# A nanobody against an actinomycete polyketide cyclase family protein

The nanobody covers a surface of strands, loops and helices on its target, a polyketide cyclase/dehydrase/lipid transport protein from Actinomycetes. Nonpolar side chains lie there alongside both acidic and basic ones. Every structure and binding outcome described here is a computational prediction, with nothing measured.

Target sequence: MTRDSRHISVTIERPAADVYTYAADPSNLPQWAAGLANSAVEFDDGEWVAESPMGRVRVSFARRNDFGVLDHTVTLPSGESVFNPLRVISYGDSCEVVFTVRRRPSMTEAEFDSDADAVSRDLASLKRRCEAH

Starting nanobody: EVQLVESGGGLVQTGDSLRLSCAASGSISRINMMAWFRQAPGKQRELVARVSYDGNADYADFAKVRFTISRDTAKQTVYLQMSSLRPEDTAVYYCAVLTLAKTYWGQGTQVTVSS

The two are predicted to dock like this:
């Protein structure tokens, strides 16, 4: 079975550490991640929780680190989870932010393109937020 | 930007079966569930069943034995197979897509179960 992924990236004209600090705070997710724009994200007993139409959804990030790793897993009440690789990569006084979109089973090429486009828009929003500070 | 079109409702007799279908179109987040809700006159809209992208289903207590939800992810279509229908199942049945941000609703299809 062939795995299918796309690496969507944006260049942000701010130091990697600053972008990491902003993006690593899940309370900022509604500001740039359109899928969470209308959701409250709260810290509860060591995990981040969003109350959503799908119920209580947990967002688990990689531990805070100096390597730019913002990988996170979204877990539904059923235990179904989706892993989202996200990296902030230093590039001089700027950085590159890379989000990996993985094609789900039975997803058509058009649906996968639509997902990739949504991620591209979220990264563009992150860029705008970081560069406005 | 998600549109939902339900079909399959109608008038049936107690004990009959009925299959509802709902096709979704538009850009749906890769993290989603599809669901059926119902609303009887004078009552609040209530969940009947929901099913995740990977096929994990949840049912309301009244639906666990008699109803089966399924989805065809390639067609973005959700089904509700209803068996052993009772007059109490009379309601408008609504298709929904549930995402992290919001719920998208169909316009509903009437199911009427006579004695």
């Amino acid at each position: 079975m062939t795995r299918d992924s796309r690496h969507i990236s944006v260049t942000i004209e701010r130091p990697a550490a600053d972008v990491y600090t902003y993006a690593a705070d899940p309370s900022n997710l509604p500001q740039w991640a359109a899928g969470l724009a209308n959701s409250a994200v709260e810290f509860d007993d060591g995990e981040w929780v969003a109350e959503s139409p799908m119920g209580r959804v947990r967002v688990s990030f990689a531990r805070r680190n100096d390597f730019g790793v913002l990988d996170h897993t979204v877990t539904l009440p059923s235990g179904e989870s989706v892993f989202n690789p996200l990296r902030v990569i230093s590039y001089g006084d700027s950085c590159e932010v890379v989000f990996t979109v993985r094609r789900r089973p039975s997803m058509t090429e058009a649906e996968f393109d639509s997902d990739a486009d949504a991620v591209s828009r979220d990264l563009a929003s992150l860029k705008r937020r970081c560069e406005a500070h | 930007e998600v549109q939902l079109v339900e079909s399959g409702g109608g008038l049936v007799q107690t004990g009959d079966s009925l299959r509802l279908s709902c096709a979704a179109s538009g850009s749906i987040s890769r993290i989603n569930m599809m669901a059926w809700f119902r609303q009887a006159p004078g009552k609040q809209r209530e969940l009947v069943a929901r099913v995740s992208y990977d096929g994990n289903a949840d049912y309301a207590d009244f639906a666990k034995v008699r109803f089966t939800i399924s989805r065809d992810t390639a067609k973005q279509t959700v089904y509700l197979q209803m068996s052993s229908l009772r007059p109490e199942d009379t309601a408008v049945y609504y298709c929904a897509v549930l995402t992290l941000a919001k719920t998208y609703w169909g316009q509903g299809t009437q199911v009427t179960v006579s004695s």

Residues are numbered sequentially along each chain, without an antibody numbering scheme. Each variant is made from the running best, initially the starting nanobody, and compared with it.

## p.Ala101Phe

In the binder's CDR3, Ala101 rests against target Gly35, and their backbones share a hydrogen bond. What happens with phenylalanine here?

Binding is predicted to weaken sharply, and no reliable pose emerges. Such a close backbone approach probably leaves little room for a ring.

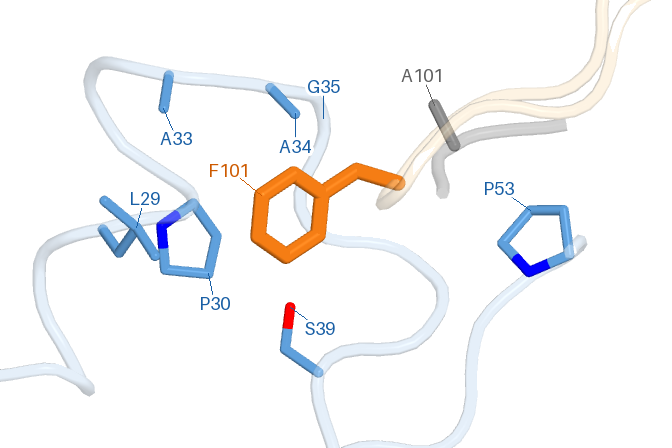
Binder p.Ala101Phe near target Ala34, Gly35 and Pro53, with the old side chain gray, the new one orange and target residues blue. Only one of the repeated predictions is pictured each time, with dashes for its possible hydrogen bonds; the text goes by what most predictions agree on, which may be fewer bonds.

## p.Ile31Met

Ile31, in the binder's CDR1, sits against target Met54, Val74 and Val82. How does methionine compare?

It underperforms in silico. Met31 keeps both valines but loses Met54, and hydrogen bonds to target Ser114 and Pro105 disappear elsewhere. Isoleucine's compact, branched shape may fit this patch better than a flexible chain.

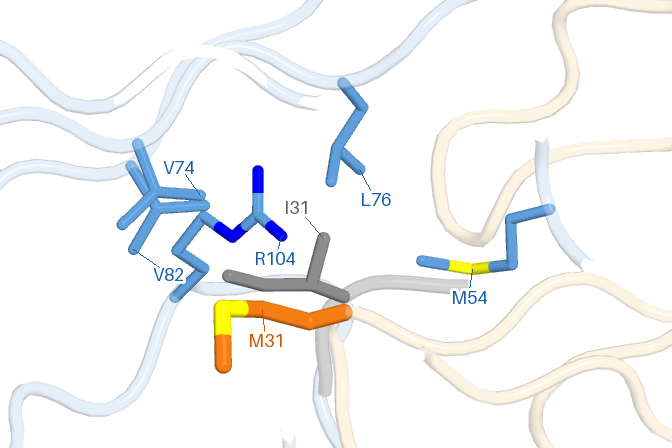
Binder p.Ile31Met with target Met54, Val74 and Val82.

## p.Arg50Pro

From CDR2, binder Arg50 donates a hydrogen bond to the backbone of target Met54. What does proline do in its place?

The substitution is predicted to weaken binding. Pro50 makes no lasting target contact, and binder Leu98 leaves target Pro53. Proline cannot donate the lost bond and may also strain the binder's backbone.

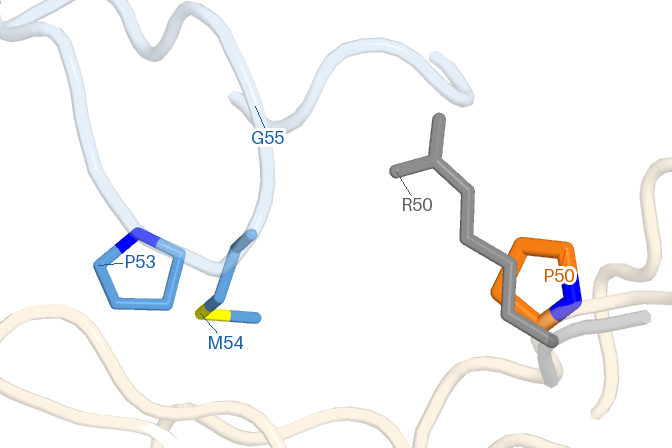
Binder p.Arg50Pro with target Pro53, Met54 and Gly55.

## p.Leu100Thr

Binder Leu100, in CDR3, nestles against target Leu36, Met54 and Val57, while its backbone bonds to target Ser39. How does threonine fare?

This variant underperforms badly in silico and cannot be placed with confidence. Shorter and more polar, threonine probably fails to fill the nonpolar space that leucine occupies.

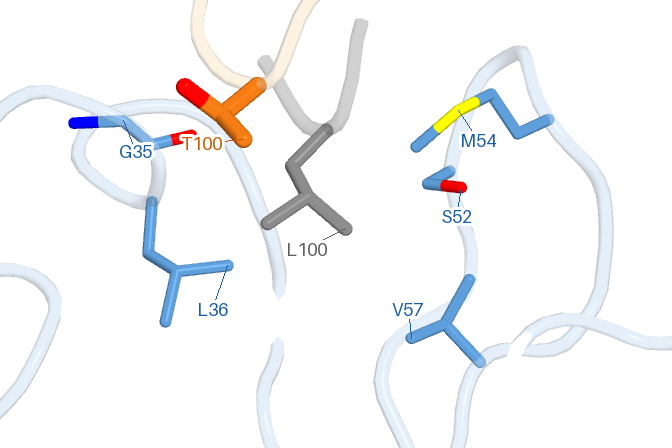
Binder p.Leu100Thr, laid onto the earlier pose, with target Leu36, Met54 and Val57.

## p.Leu98Lys

Another CDR3 leucine, binder Leu98, leans on target Pro53. What follows when it becomes lysine?

Predicted binding is much weaker, with no dependable arrangement of the two chains. A likely cost is bringing a charge against a nonpolar ring that cannot compensate for the water it sheds.

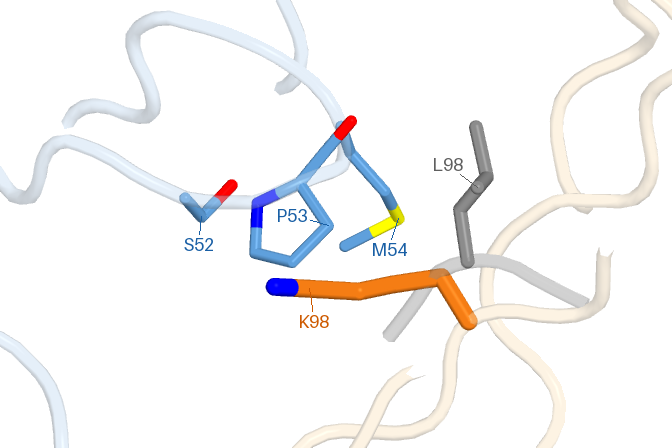
Binder p.Leu98Lys, laid onto the earlier pose, with target Ser52, Pro53 and Met54.

## p.Ile31Gln

The running best still has Ile31 against target Met54, Val74 and Val82. What is the effect of glutamine?

It underperforms by a wide margin in silico, leaving the pose uncertain. Methionine's smaller penalty suggests that shape matters here and nonpolar character matters more, since these target side chains offer an amide no good partner.

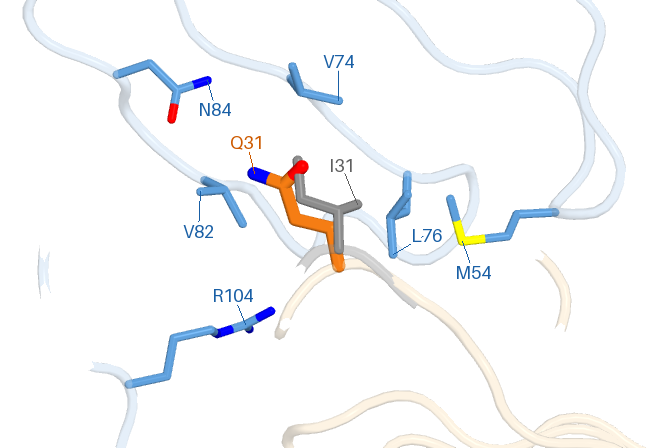
Binder p.Ile31Gln, laid onto the earlier pose, with target Met54, Val74 and Val82.

## p.Asp54Leu

In CDR2, binder Asp54 forms a salt bridge with target Arg104 and also presses against the like-charged target Glu80. How does leucine change the balance?

The variant outperforms the starting nanobody in silico and becomes the running best. The pose shifts, and Leu54 contacts target Leu76, Glu80, Ser81, Val82 and Arg104. Relief of repulsion and broader packing apparently outweigh the lost salt bridge. Binder Arg30 also moves, leaving target Asp115 for Ala118 and Val119.

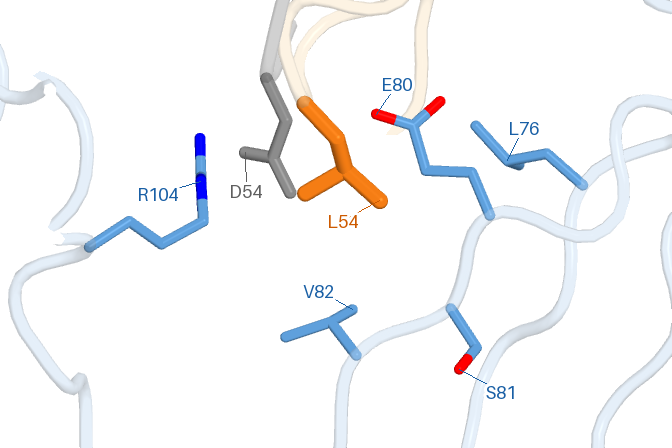
Binder p.Asp54Leu, with the old binder laid onto the new pose, beside target Leu76, Glu80, Val82 and Arg104.

## p.Asn32Tyr

Binder Asn32, in CDR1, only grazes target Met54. What does tyrosine make of this position?

It is predicted to strengthen binding and is carried forward with Leu54. Tyr32 lies against target Val74, Leu76 and Val82 and hydrogen-bonds to target Asn84. A ring tipped with a hydroxyl seems well suited to a nonpolar patch with a polar edge.

The pose shifts again, which may contribute. Binder Ile28 and Ser29 gain hydrogen bonds to target Arg121 and Asp122, respectively. Binder Met33 reaches target Pro77, while binder Ile31 leaves target Met54.

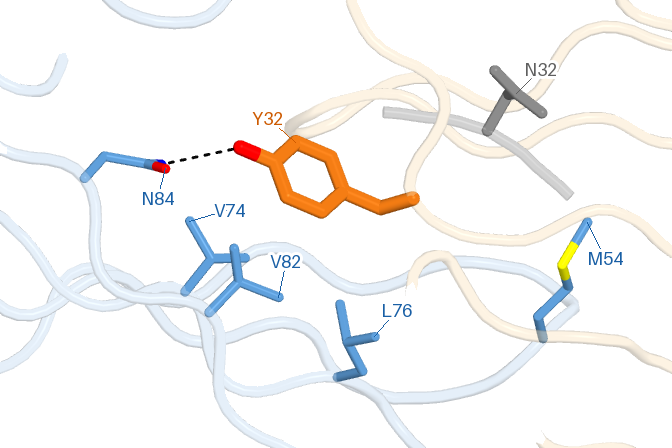
Binder p.Asn32Tyr with target Val74, Leu76, Val82 and Asn84.

## p.Asn56Ser

In the running best, CDR2 residue Asn56 touches target Glu80 and hydrogen-bonds to it. Does serine make a difference?

Predicted binding is essentially unchanged, so Asn56 stays. Ser56 keeps the hydrogen bond without the packing, which suggests that the extra contact adds little.

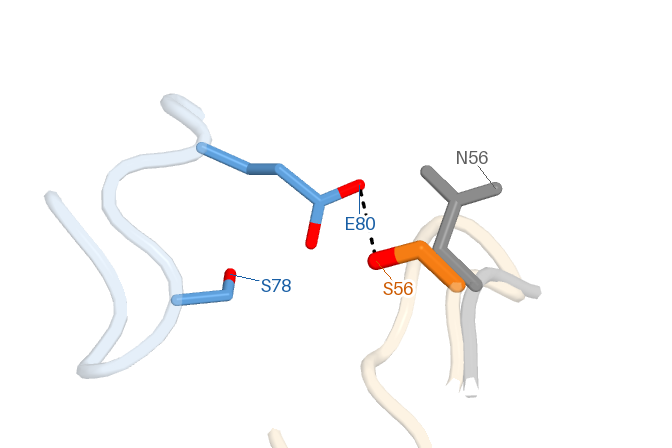
Binder p.Asn56Ser with target Ser78 and Glu80.

## p.Tyr53Trp

Binder Tyr53, in CDR2, now lies against target Val82, Arg104 and Asp115. Its side chain hydrogen-bonds to the latter two, and its backbone also bonds to Arg104. How does tryptophan perform?

It underperforms in silico. Trp53 retains the packing and backbone bond but loses both side-chain bonds, and binder Leu54 slips off target Val82. Tyrosine's hydroxyl, able both to donate and to accept, probably suits this oppositely charged pair better.

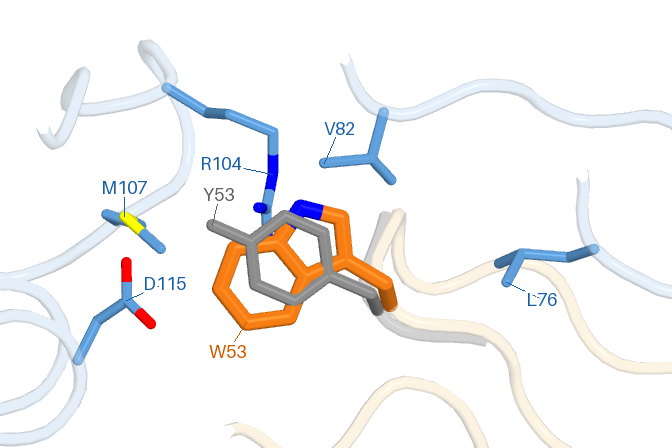
Binder p.Tyr53Trp with target Val82, Arg104 and Asp115.

## p.Tyr104Phe

Binder Tyr104, in CDR3, has no persistent contact with the target. What comes of removing its hydroxyl?

The variant performs about equally in silico, and Tyr104 is retained. Phe104 likewise makes no steady contact, so the hydroxyl seems unimportant here. Binder Leu100 picks up target Val59, without an evident benefit.

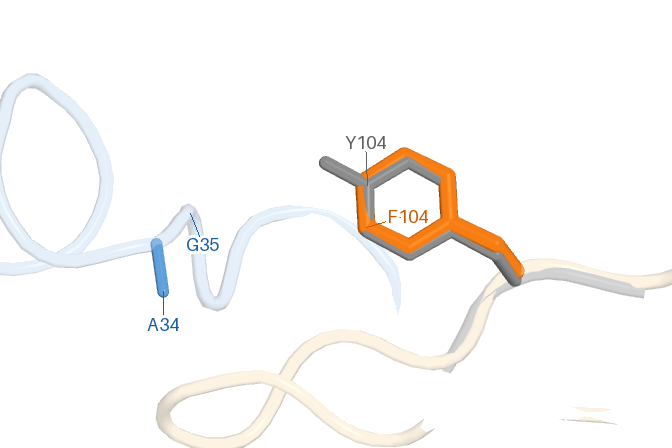
Binder p.Tyr104Phe with target Ala34 and Gly35.

## p.Thr103His

Next door in CDR3, binder Thr103 rests on target Pro53. What happens when histidine replaces it?

Binding is predicted to weaken greatly, and the complex has no trustworthy pose. The larger ring may crowd the target loop, though there are no reliable contacts to confirm this.

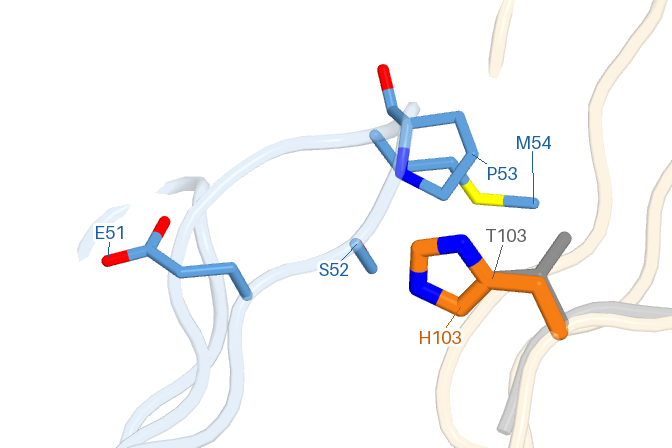
Binder p.Thr103His, laid onto the earlier pose, with target Ser52, Pro53 and Met54.

## p.Tyr53Arg

Binder Tyr53 still touches target Val82 and bonds to both target Arg104 and Asp115. How does arginine behave among them?

It underperforms severely in silico. Arg53 forms a salt bridge with Asp115 and keeps the Val82 contact and backbone bond, but brings positive charge close to Arg104. Like tryptophan, it loses the side-chain bond to Arg104, and binder Leu54 leaves Val82. The added repulsion may explain the heavier penalty.

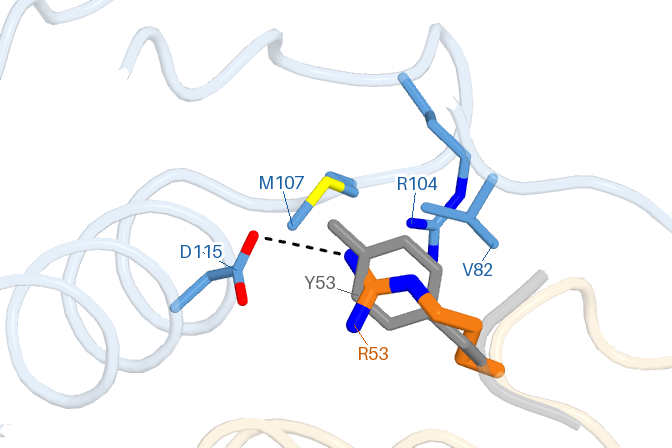
Binder p.Tyr53Arg with target Val82, Arg104 and Asp115.

## p.Ala35Pro

At the end of CDR1, binder Ala35 touches target Met54. What does proline bring?

Predicted binding weakens. Pro35 still touches Met54, and contacts elsewhere are both gained and lost, so they offer no clear explanation. Proline may disturb the backbone supporting the loop.

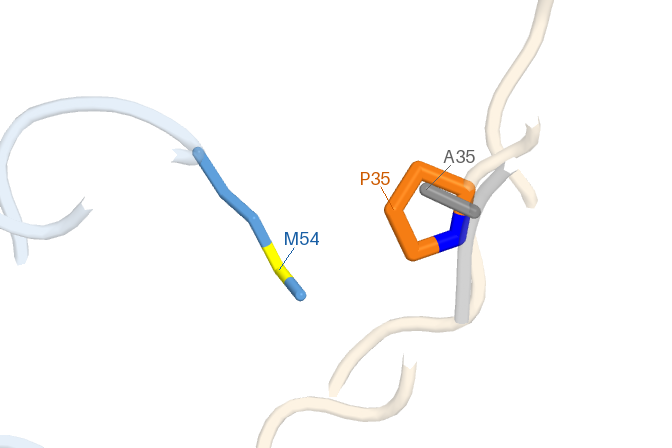
Binder p.Ala35Pro with target Met54.

## p.Met33Thr

Binder Met33, in CDR1, spans target Met54 and Pro77. How does the interface respond to threonine?

This variant underperforms heavily in silico. Thr33 reaches only Met54, and the pose shifts. Binder Tyr32 loses target Val74 and Leu76, and binder Ser29 loses its bond to target Asp122, although other CDR1 contacts appear. Methionine's length probably helps seat the whole loop.

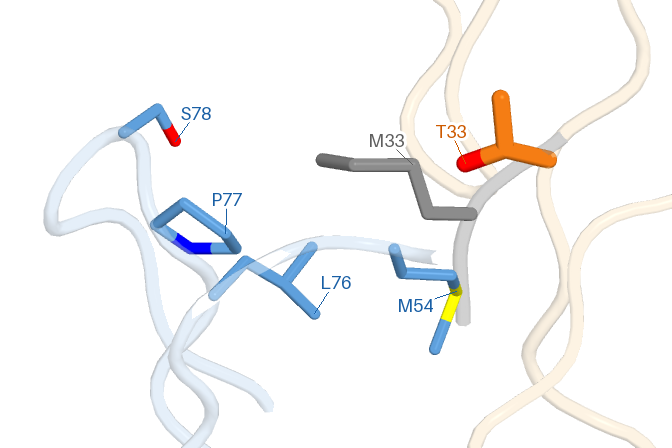
Binder p.Met33Thr with target Met54, Leu76 and Pro77.

## The resulting design

The overall best is p.Asn32Tyr/p.Asp54Leu. It far outperforms the starting nanobody in silico, and its interface is predicted with confidence.

Final nanobody: EVQLVESGGGLVQTGDSLRLSCAASGSISRIYMMAWFRQAPGKQRELVARVSYLGNADYADFAKVRFTISRDTAKQTVYLQMSSLRPEDTAVYYCAVLTLAKTYWGQGTQVTVSS

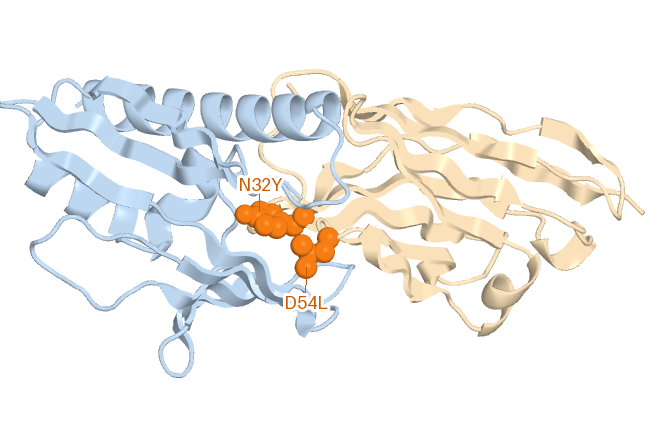
The final complex, with the target pale blue, the binder pale orange and side chains that differ from the start as orange spheres.

## What this target wants

The predictions favor covering the target's Val74, Leu76 and Val82 patch. Tyrosine at binder position 32 does so while bonding to target Asn84. At binder position 54, leucine is preferred to an acid beside target Glu80.

Around target Pro53, Met54 and Pro77, the predictions favor long Met33, nonpolar Leu98 and small Ala35 and Thr103 on the binder, with Arg50 bonding to the Met54 backbone. Binder Ile31, Leu100 and Ala101 are also preferred to their replacements, although they were tested only in the starting pose.

Among the polar contacts, the predictions favor binder Tyr53 between target Arg104 and Asp115. Asparagine or serine at binder position 56 can serve target Glu80, and binder position 104 accepts tyrosine or phenylalanine.

On the binder, the predictions disfavor polar or charged replacements at 31, 33, 98 and 100, bulky rings at 101 and 103, proline at 35 and 50, and tryptophan or arginine at 53. Where the target presents opposite charges close together, they favor a neutral side chain that fits both over a salt bridge that also brings repulsion.